# Recognizing a helix and an acidic strand on a copper-transporting ATPase

A surface that mixes small side chains with charged ones poses two problems for a binder: there is little to grip, and any charge it covers needs a partner to replace the water lost. Here a nanobody faces such a site on a copper-transporting ATPase, formed by a helix, a glutamate-rich strand and neighboring loops. All structures and binding outcomes are computed, with no affinity measurements behind them.

Target sequence: MSERTLQVNGMTCEGCEASVSRILAAINGVEEVRASAPAGTVTVELSEDVPDEMLRAAVEGAGFSVAGD

Starting nanobody: QVQLVESGGGLVQAGGSLRLSCAASGRTEHIFGMGWFRQAPGKEREFVAAINLVRDITYYADSVKGRFTISRDNAKNTVYLQMNSLKPEDTAVYYCAAATTYSRRLYLEERYDYWGQGTQVTVSS

Structure prediction before any mutation:
Amino acid sequence: MSERTLQVNGMTCEGCEASVSRILAAINGVEEVRASAPAGTVTVELSEDVPDEMLRAAVEGAGFSVAGD
Amino acid sequence: QVQLVESGGGLVQAGGSLRLSCAASGRTEHIFGMGWFRQAPGKEREFVAAINLVRDITYYADSVKGRFTISRDNAKNTVYLQMNSLKPEDTAVYYCAAATTYSRRLYLEERYDYWGQGTQVTVSS
């Protein structure tokens, strides 16, 4: 399993953490999701190689933005 | 922030059936999984069954496979444990638990943040 951490802008509350977690959880290969609004981060544990673009698209689809490189 | 209330426990003869219910309230939008654990007197609490509420994947301990079924009512934030072909060895306090961090490893007790107070199930021979 591998771990990826995304820097996420716009998470202002625990409800935001739940929203982004739910969208990421639906992606095949995502085994765990840890979202922290205070830290502005979302960490996923992956069982397979999920493209970063797919993770970013899911976060953006939830209404948040992912900080670039 | 999440409250869990179990119901449906009781006394039943071997071979009988019971249905347990666990109703969740509070900040239920944060619940990603729910499970049942049981503890017999003098023994460690053990995993029974769980459901991943995002993917509808179910998990069962080997000792209950084929006899117990976990299901849910999404509209009511309630999960059920249908227990058939009960044996005296199934006698225990049954606890409902909820996970508020998404994980597919819901057979692990440490994935659960909230626990009910338990309901007694007694199976007489």
């Amino acid at each position: 399993m591998s771990e990826r951490t995304l820097q996420v802008n716009g998470m202002t509350c625990e409800g935001c953490e739940a929203s982004v977690s739910r969208i990421l959880a639906a992606i095949n290969g995502v085994e765990e999701v840890r979202a922290s609004a205070p830290a502005g981060t979302v960490t996923v544990e992956l069982s397979e190689d999920v493209p970063d673009e797919m993770l970013r698209a899911a976060v953006e689809g939830a209404g948040f933005s992912v900080a670039g490189d | 922030q999440v409250q869990l209330v179990e119901s449906g426990g009781g006394l039943v003869q071997a071979g009988g059936s019971l249905r347990l219910s666990c109703a969740a309230s509070g900040r239920t939008e944060h619940i990603f999984g729910m499970g049942w654990f049981r503890q017999a007197p003098g023994k460690e609490r053990e995993f029974v069954a769980a459901i991943n509420l995002v993917r509808d994947i179910t998990y069962y301990a080997d000792s209950v496979k084929g006899r117990f079924t976990i299901s849910r009512d999404n509209a009511k934030n309630t999960v059920y444990l249908q227990m058939n072909s009960l044996k005296p060895e199934d006698t225990a306090v049954y606890y409902c638990a909820a996970a508020t961090t998404y994980s597919r490893r819901l057979y692990l007790e440490e994935r659960y943040d909230y626990w009910g107070q338990g309901t007694q199930v007694t199976v007489s021979s």

Numbering is sequential along each chain, not by an antibody scheme. Residues belong to the nanobody, whose binding loops are CDR1, CDR2 and CDR3, unless identified as the target's.

## 1. Val54Tyr

Val54 in CDR2 rests against Ala25 of the target helix. Compared with the starting design, Val54Tyr is predicted to roughly preserve affinity. The ring reaches target Ser21 and Arg22, and Arg104 gains backbone hydrogen bonds, but Phe32 loses target Ala18 and Ser21, and Glu29 loses its bond to target Arg22. Gains and losses apparently cancel, and valine stays.

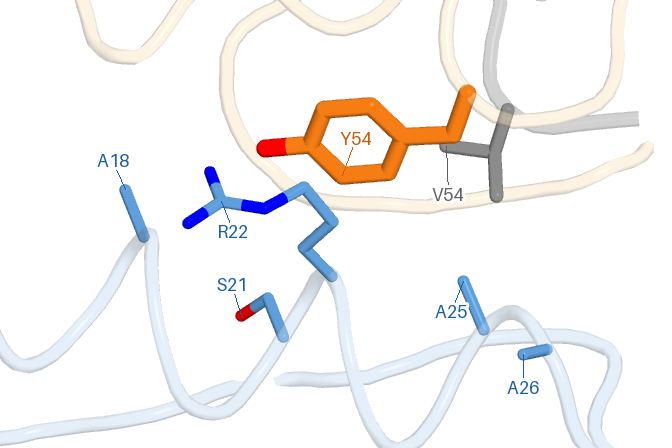
Val54Tyr near target Ser21, Arg22 and Ala25, with the old side chain gray, the new one orange and target residues blue. Here and below, any dashes link polar atoms that lie close in one sampled model; the text counts only contacts that most of the models share.

## 2. Ile31Asp

Ile31 in CDR1 only grazes target Arg22. With Ile31Asp, predicted affinity worsens. Aspartate forms no salt bridge and remains just as peripheral, so the contacts do not explain the loss. Isoleucine is retained.

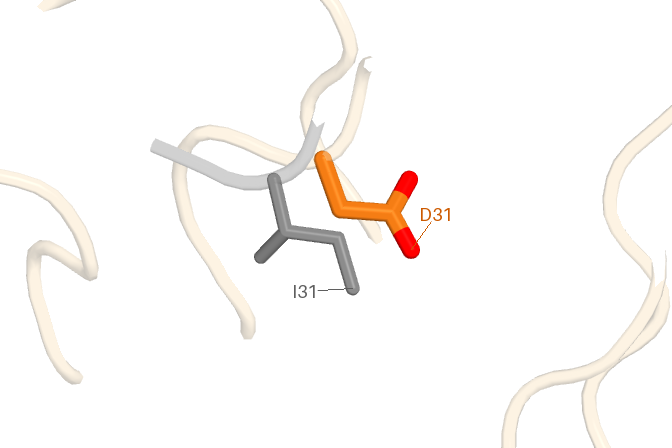
Ile31Asp, with no target residue close enough to be drawn.

## 3. Phe32Gln

Phe32 in CDR1 lies across Ala18, Ser21 and Arg22 of the target helix. For predicted binding, Phe32Gln is severely detrimental. No reliable complex emerges, and the mutation is dropped. A polar amide is probably a poor cover for the alanine methyl group and the hydrocarbon stem of the arginine.

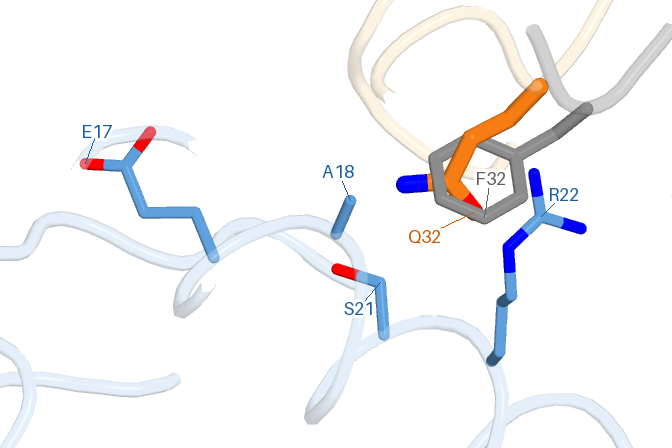
Phe32Gln beside target Ala18, Ser21 and Arg22.

## 4. Arg111Lys

Arg111 in CDR3 packs against Glu32 of the target strand and forms a salt bridge with it. With Arg111Lys built in, the nanobody is expected to be a tighter partner. Lysine keeps the salt bridge, although the packing and Ser103's hydrogen bond to that glutamate disappear. Charge may matter more here than arginine's shape, but the gain has no evident source in the contacts. This becomes the best design so far.

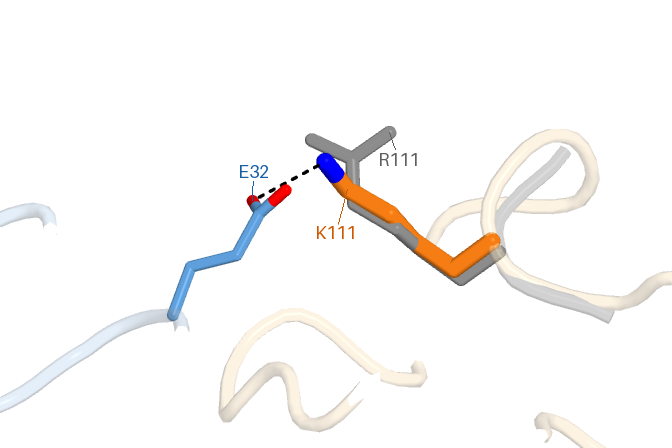
Arg111Lys beside target Glu32.

## 5. Arg27Ser, Phe32Ser, Tyr102Trp, Arg104Leu

In CDR1, Arg27 pairs with target Glu14 and Phe32 covers the helix. In CDR3, Tyr102 packs on target Ala25, Glu31, Glu32 and Val33, with a backbone hydrogen bond to Val33, while Arg104 binds target Glu31 through backbone and charge. Modelling the four mutations suggests far poorer binding. The complex is left undefined, perhaps because both loops are disturbed at once, and none is kept.

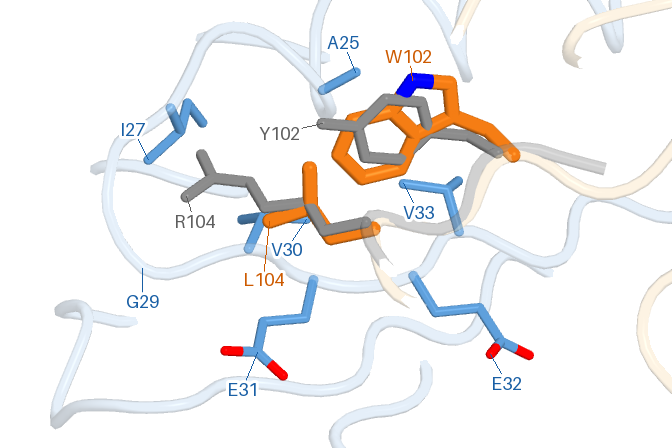
Tyr102Trp and Arg104Leu near target Ala25, Glu31, Glu32 and Val33.

## 6. Thr28Ser, Tyr102Phe, Ser103Leu

Thr28 in CDR1 has no lasting target contact, Tyr102 spans helix and strand, and Ser103 lies against target Glu32. The predicted interface is much worse than that of the best design so far. With no credible binding mode, the set is discarded. Losing tyrosine's hydroxyl or crowding a glutamate with leucine could each be responsible.

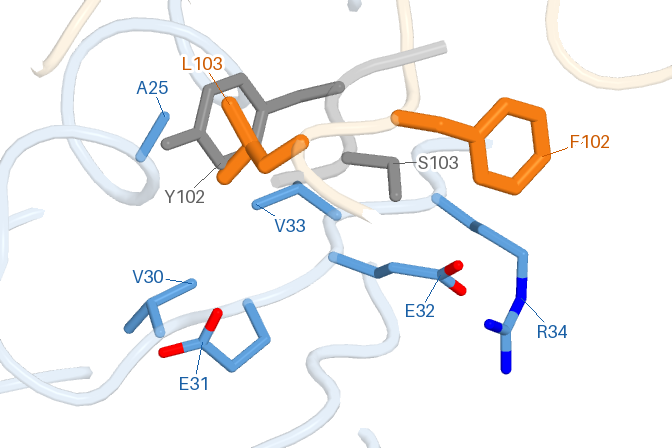
Tyr102Phe and Ser103Leu near target Glu31, Glu32 and Val33.

## 7. Arg27Lys, Thr28Ala, Ser103Gly, Arg105Lys

Arg27 forms a salt bridge with target Glu14, and Arg105 with target Glu32 and Glu45. Ser103 touches target Glu32, while Thr28 has no steady partner. These mutations are predicted to reduce affinity sharply. Every charge is conserved, yet no dependable complex forms, so the set is dropped. Lysine's shorter reach or glycine's flexibility may contribute.

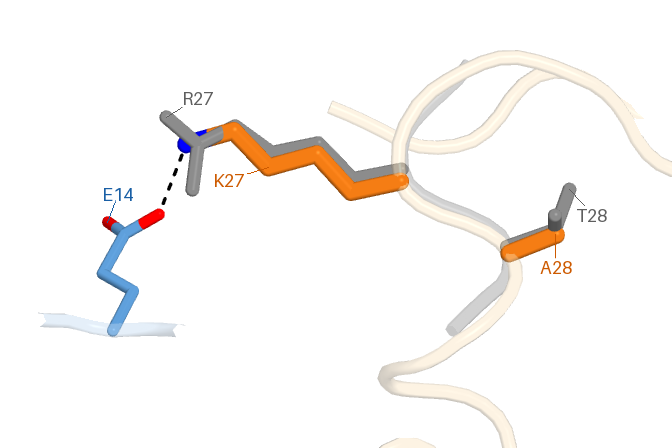
Arg27Lys and Thr28Ala near target Glu14.

## 8. Glu29Trp, Asn52Asp, Arg55Lys, Thr101Glu

Glu29 in CDR1 hydrogen-bonds to target Arg22 through its backbone. In CDR2, Asn52 makes no steady contact, and Arg55 bonds to target Asn28 and the backbone of Ala25 and Ala26. Thr101 in CDR3 skims the target strand. With all four mutated, predicted affinity improves.

Trp29 keeps the backbone bond and adds packing on target Glu14. Lys55 bonds to the backbone of target Ala25, Ile27 and Val30, plausibly suiting the exposed carbonyls where the helix ends. Val54 gains target Ala26 and Ser103 regains its hydrogen bond, while Asp52 and Glu101 add little contact. No mutation can be credited alone, and all four enter the best design so far.

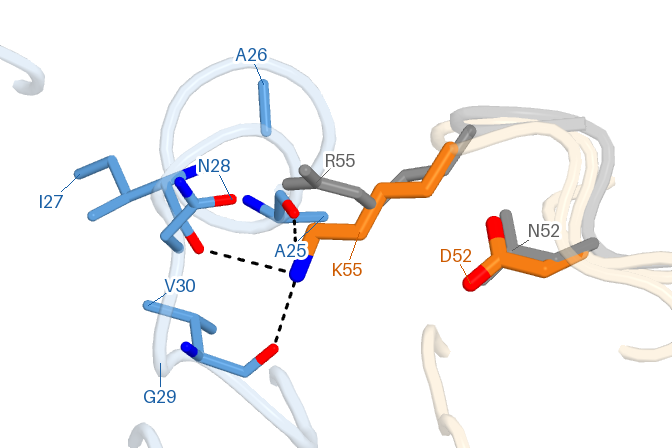
Arg55Lys and Asn52Asp near target Ala25, Ala26, Ile27, Asn28 and Val30.

## 9. Arg27Phe, Phe32Asp, Tyr102Asn, Arg104Phe

Arg27 and Arg104 pair with target Glu14 and Glu31, while Phe32 and Tyr102 pack on the helix and strand. For modelled binding, this combination is highly detrimental. It yields no trustworthy complex and is abandoned. Putting rings beside target charges and small polar groups on packing surfaces probably mismatches the site in several places.

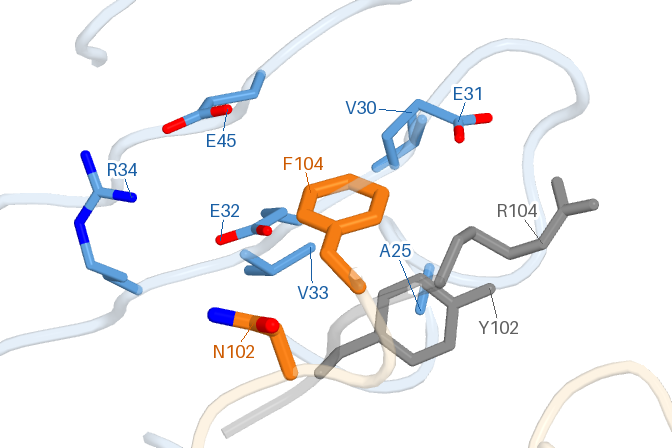
Arg104Phe and Tyr102Asn laid onto the earlier design's pose, near target Glu31, Glu32 and Val33.

## 10. Trp29Asp, Lys55Arg, Ile57Arg, Arg104Thr

Trp29 touches target Glu14 and Arg22, Lys55 binds the end of the helix, Ile57 in CDR2 has no steady contact, and Arg104 grips target Glu31. With these mutations, the nanobody is expected to be an essentially unchanged partner. Backbone bonds survive at 29, 55 and 104, and Arg57 stays clear of the target. Thr104 replaces the salt bridge with hydrogen bonds to target Glu31, suggesting that charge is dispensable there, at least in this combination. The set is not adopted.

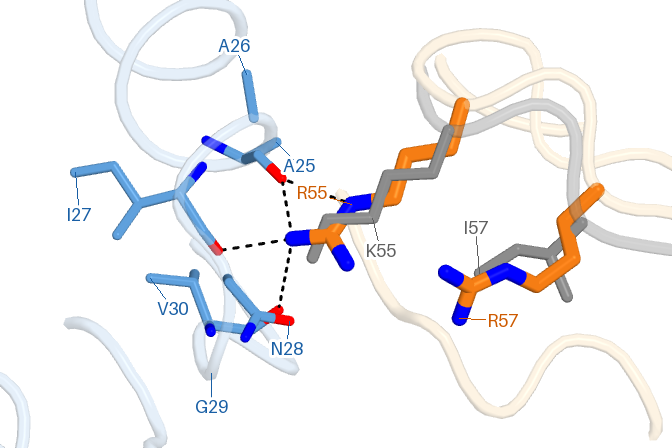
Lys55Arg and Ile57Arg near target Ala25, Ile27 and Val30.

## 11. Tyr102Phe, Ser103Gly, Arg105Gln

Tyr102 lies along the target strand, where Ser103 hydrogen-bonds to Glu32 and Arg105 pairs with Glu32 and Glu45. Calculation suggests much poorer binding for the three mutations. No convincing complex remains, and they are dropped. Removing two hydroxyls and a positive charge may leave the acidic strand short of partners.

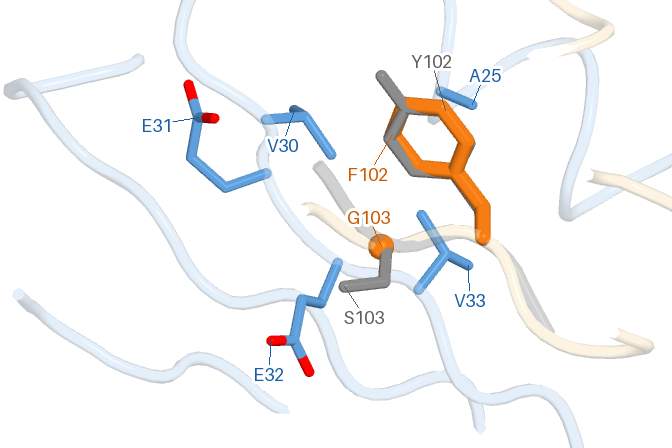
Tyr102Phe and Ser103Gly near target Glu31, Glu32 and Val33.

## 12. Ile31Tyr

Ile31 still only brushes target Arg22. The predicted interface with Ile31Tyr is worse than that of the best design so far. Tyrosine adds no contact, while Trp29 loses its bond to target Arg22 and Ser103 its packing on target Glu32. Since aspartate also fares worse, isoleucine may help shape CDR1, and it stays.

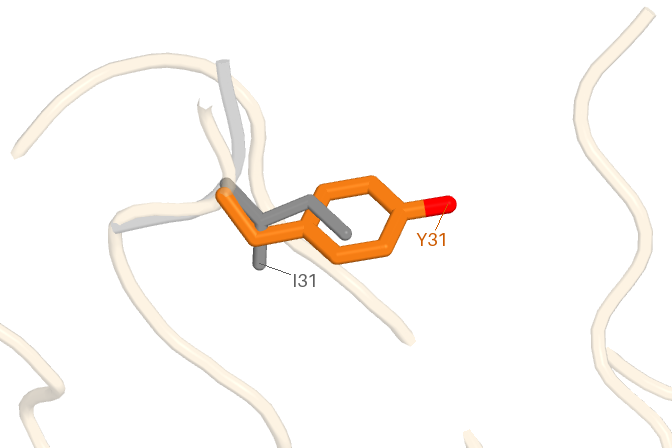
Ile31Tyr, with no target residue near enough to be shown.

## 13. Tyr102Asn

Tyr102 packs between target Ala25 and the strand from Glu31 to Val33. Tyr102Asn alone is predicted to reduce affinity greatly. No reliable complex is found, so tyrosine stays. Asparagine could in principle make the same backbone bond, which suggests that the side chain holds this pairing in place.

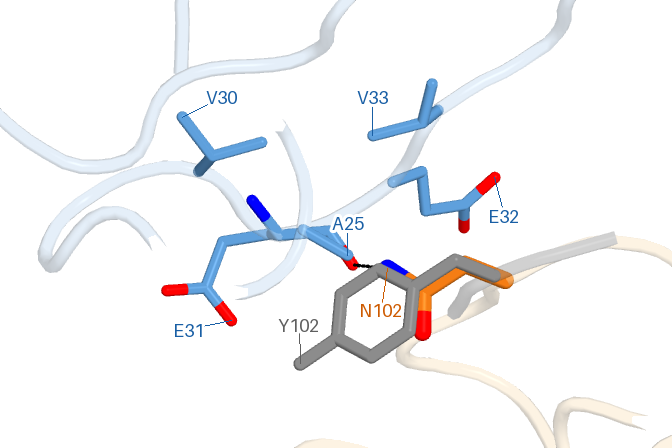
Tyr102Asn near target Ala25, Glu31, Glu32 and Val33.

## 14. Tyr102His

Tyr102His puts a different ring against the same target helix and strand. Predicted affinity worsens steeply. The binding mode becomes uncertain, and the mutation is discarded. Aromatic character alone seems insufficient, histidine being smaller and more polar.

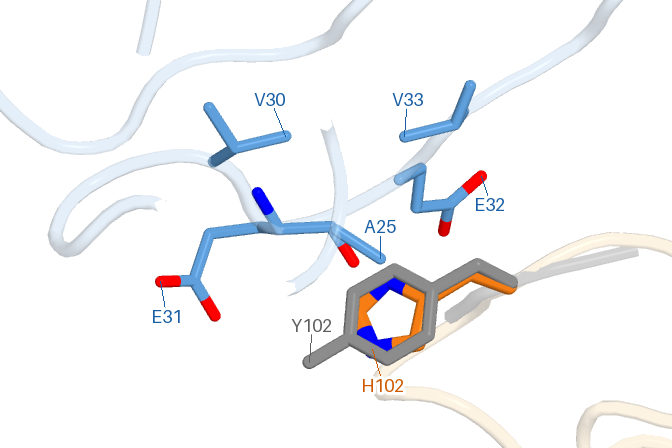
Tyr102His near target Ala25, Glu31, Glu32 and Val33.

## 15. Ile31Tyr, Tyr102Val, Ser103His

Ile31 sits at the fringe of target Arg22, while Tyr102 and Ser103 meet the target strand. For predicted binding, the three mutations are strongly detrimental. They give no well-defined complex and are not kept. Valine may be too short to span helix and strand, although Ile31Tyr is already unfavorable alone.

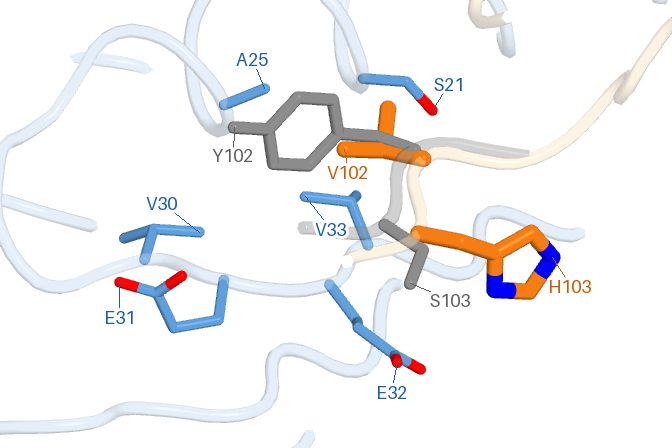
Tyr102Val and Ser103His near target Ala25, Glu31, Glu32 and Val33.

## 16. Phe32Leu, Lys55Ile, Glu101Arg

Phe32 covers target Ala18, Ser21 and Arg22, Lys55 bonds to the backbone at the helix end, and Glu101 barely reaches target Val33 and Arg34. With these mutations, the nanobody is expected to be a tighter partner.

Leu32 packs only on target Arg22, and Ile55 and Arg101 make slight contact. Elsewhere some packing is lost, but His30 bonds to target Glu14, Val54 packs on target Arg22, and Arg104 bonds to the backbone of target Ala25. The benefit may come from this resettling, or from a more positive charge near the acidic strand. All three enter the best design so far.

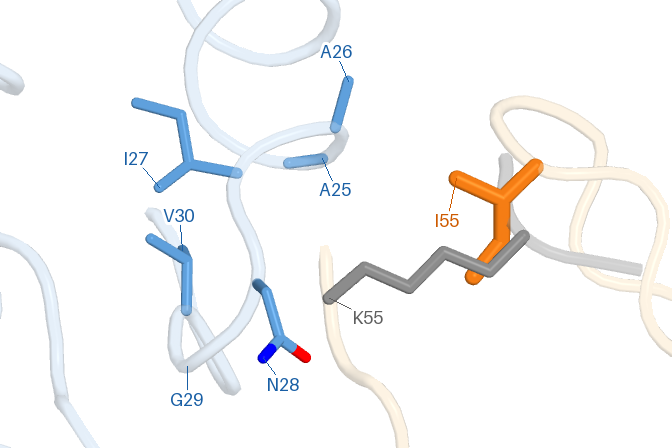
Lys55Ile near target Ala25, Ala26, Ile27 and Val30.

## 17. Tyr102Asp

Tyr102 still rests on target Ala25 and Glu31 through Val33. Modelling Tyr102Asp suggests far poorer binding. No credible complex results, and tyrosine is retained. Aspartate probably sacrifices packing, as asparagine and histidine do, and adds repulsion from the two glutamates.

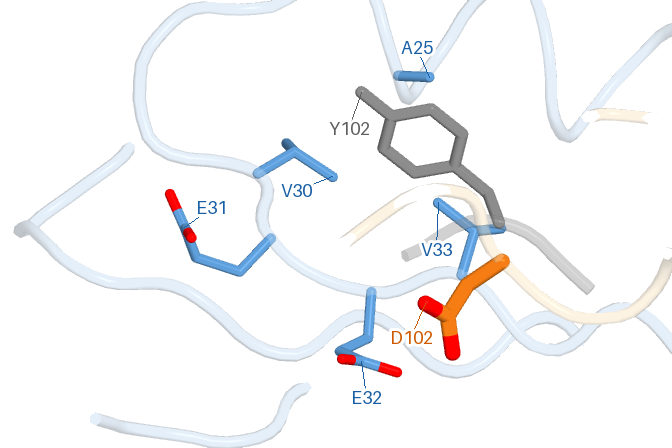
Tyr102Asp laid onto the earlier design's pose, near target Glu31, Glu32 and Val33.

## 18. Ile31Met, Leu32Ile, Val54Thr, Arg101Leu

Target Arg22 now hydrogen-bonds to the backbone of Ile31 and packs against Leu32 and Val54. Val54 also touches target Ala25, and Arg101 grazes target Val33. With the four mutations, the predicted interface is much worse than that of the best design so far. Thr54 keeps its packing and Leu101 stays marginal, but Met31 and Ile32 lose steady contact, and His30 loses its bond to target Glu14. CDR1 appears to loosen, suggesting that shape matters as well as hydrophobicity. The set is dropped.

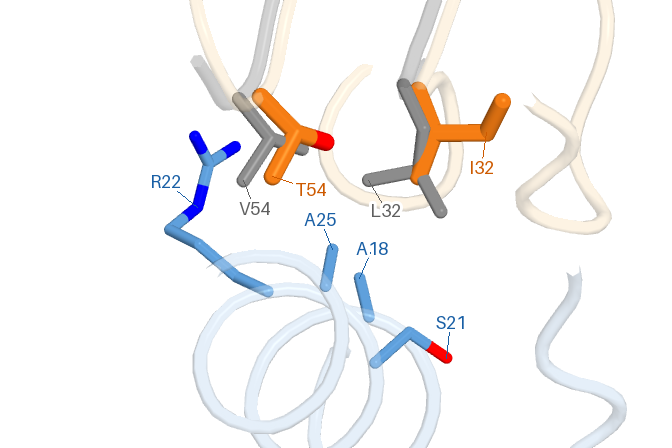
Val54Thr and Leu32Ile near target Ala18, Ser21, Arg22 and Ala25.

## What the target asks of a binder

Design 16 is the best overall, with a confidently modelled interface and far better predicted binding than the start. It carries Glu29Trp, Phe32Leu, Asn52Asp, Arg55Ile, Thr101Arg and Arg111Lys.

Final nanobody: QVQLVESGGGLVQAGGSLRLSCAASGRTWHILGMGWFRQAPGKEREFVAAIDLVIDITYYADSVKGRFTISRDNAKNTVYLQMNSLKPEDTAVYYCAAATRYSRRLYLEEKYDYWGQGTQVTVSS

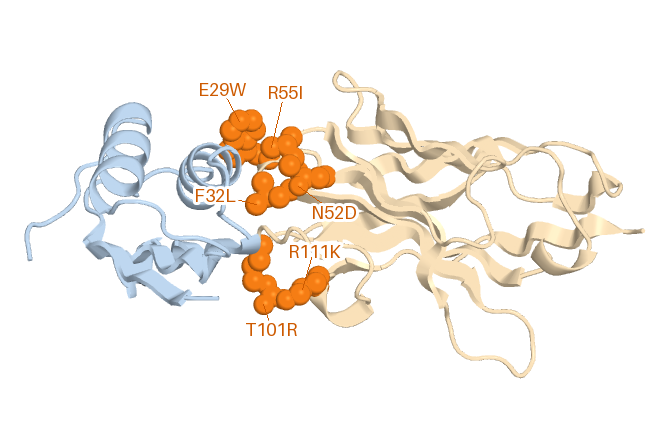
The final complex, with the target pale blue, the nanobody pale orange and side chains that differ from the start as orange spheres.

The predictions favor tyrosine at 102, spanning target Ala25 and the strand while pairing with the backbone of target Val33. Smaller polar replacements disrupt the modelled complex. Phenylalanine, tryptophan and valine also fare badly, but are tested only alongside other mutations.

The target's glutamates are best met by cations and hydrogen-bond donors: Arg27 and His30 for Glu14, and Ser103, Arg105 and Lys111 for Glu32. Position 104 pairs with the backbone of target Glu31 and can apparently be arginine or threonine.

On the helix, the predictions favor nonpolar packing around target Arg22, from leucine or phenylalanine at 32, supported by Val54 and Trp29. Positions 29, 55 and 101 accept varied chemistry in the combinations tried. They argue against polar residues at 32, replacing Ile31 despite its slight contact, and changing several partners of the acidic strand at once.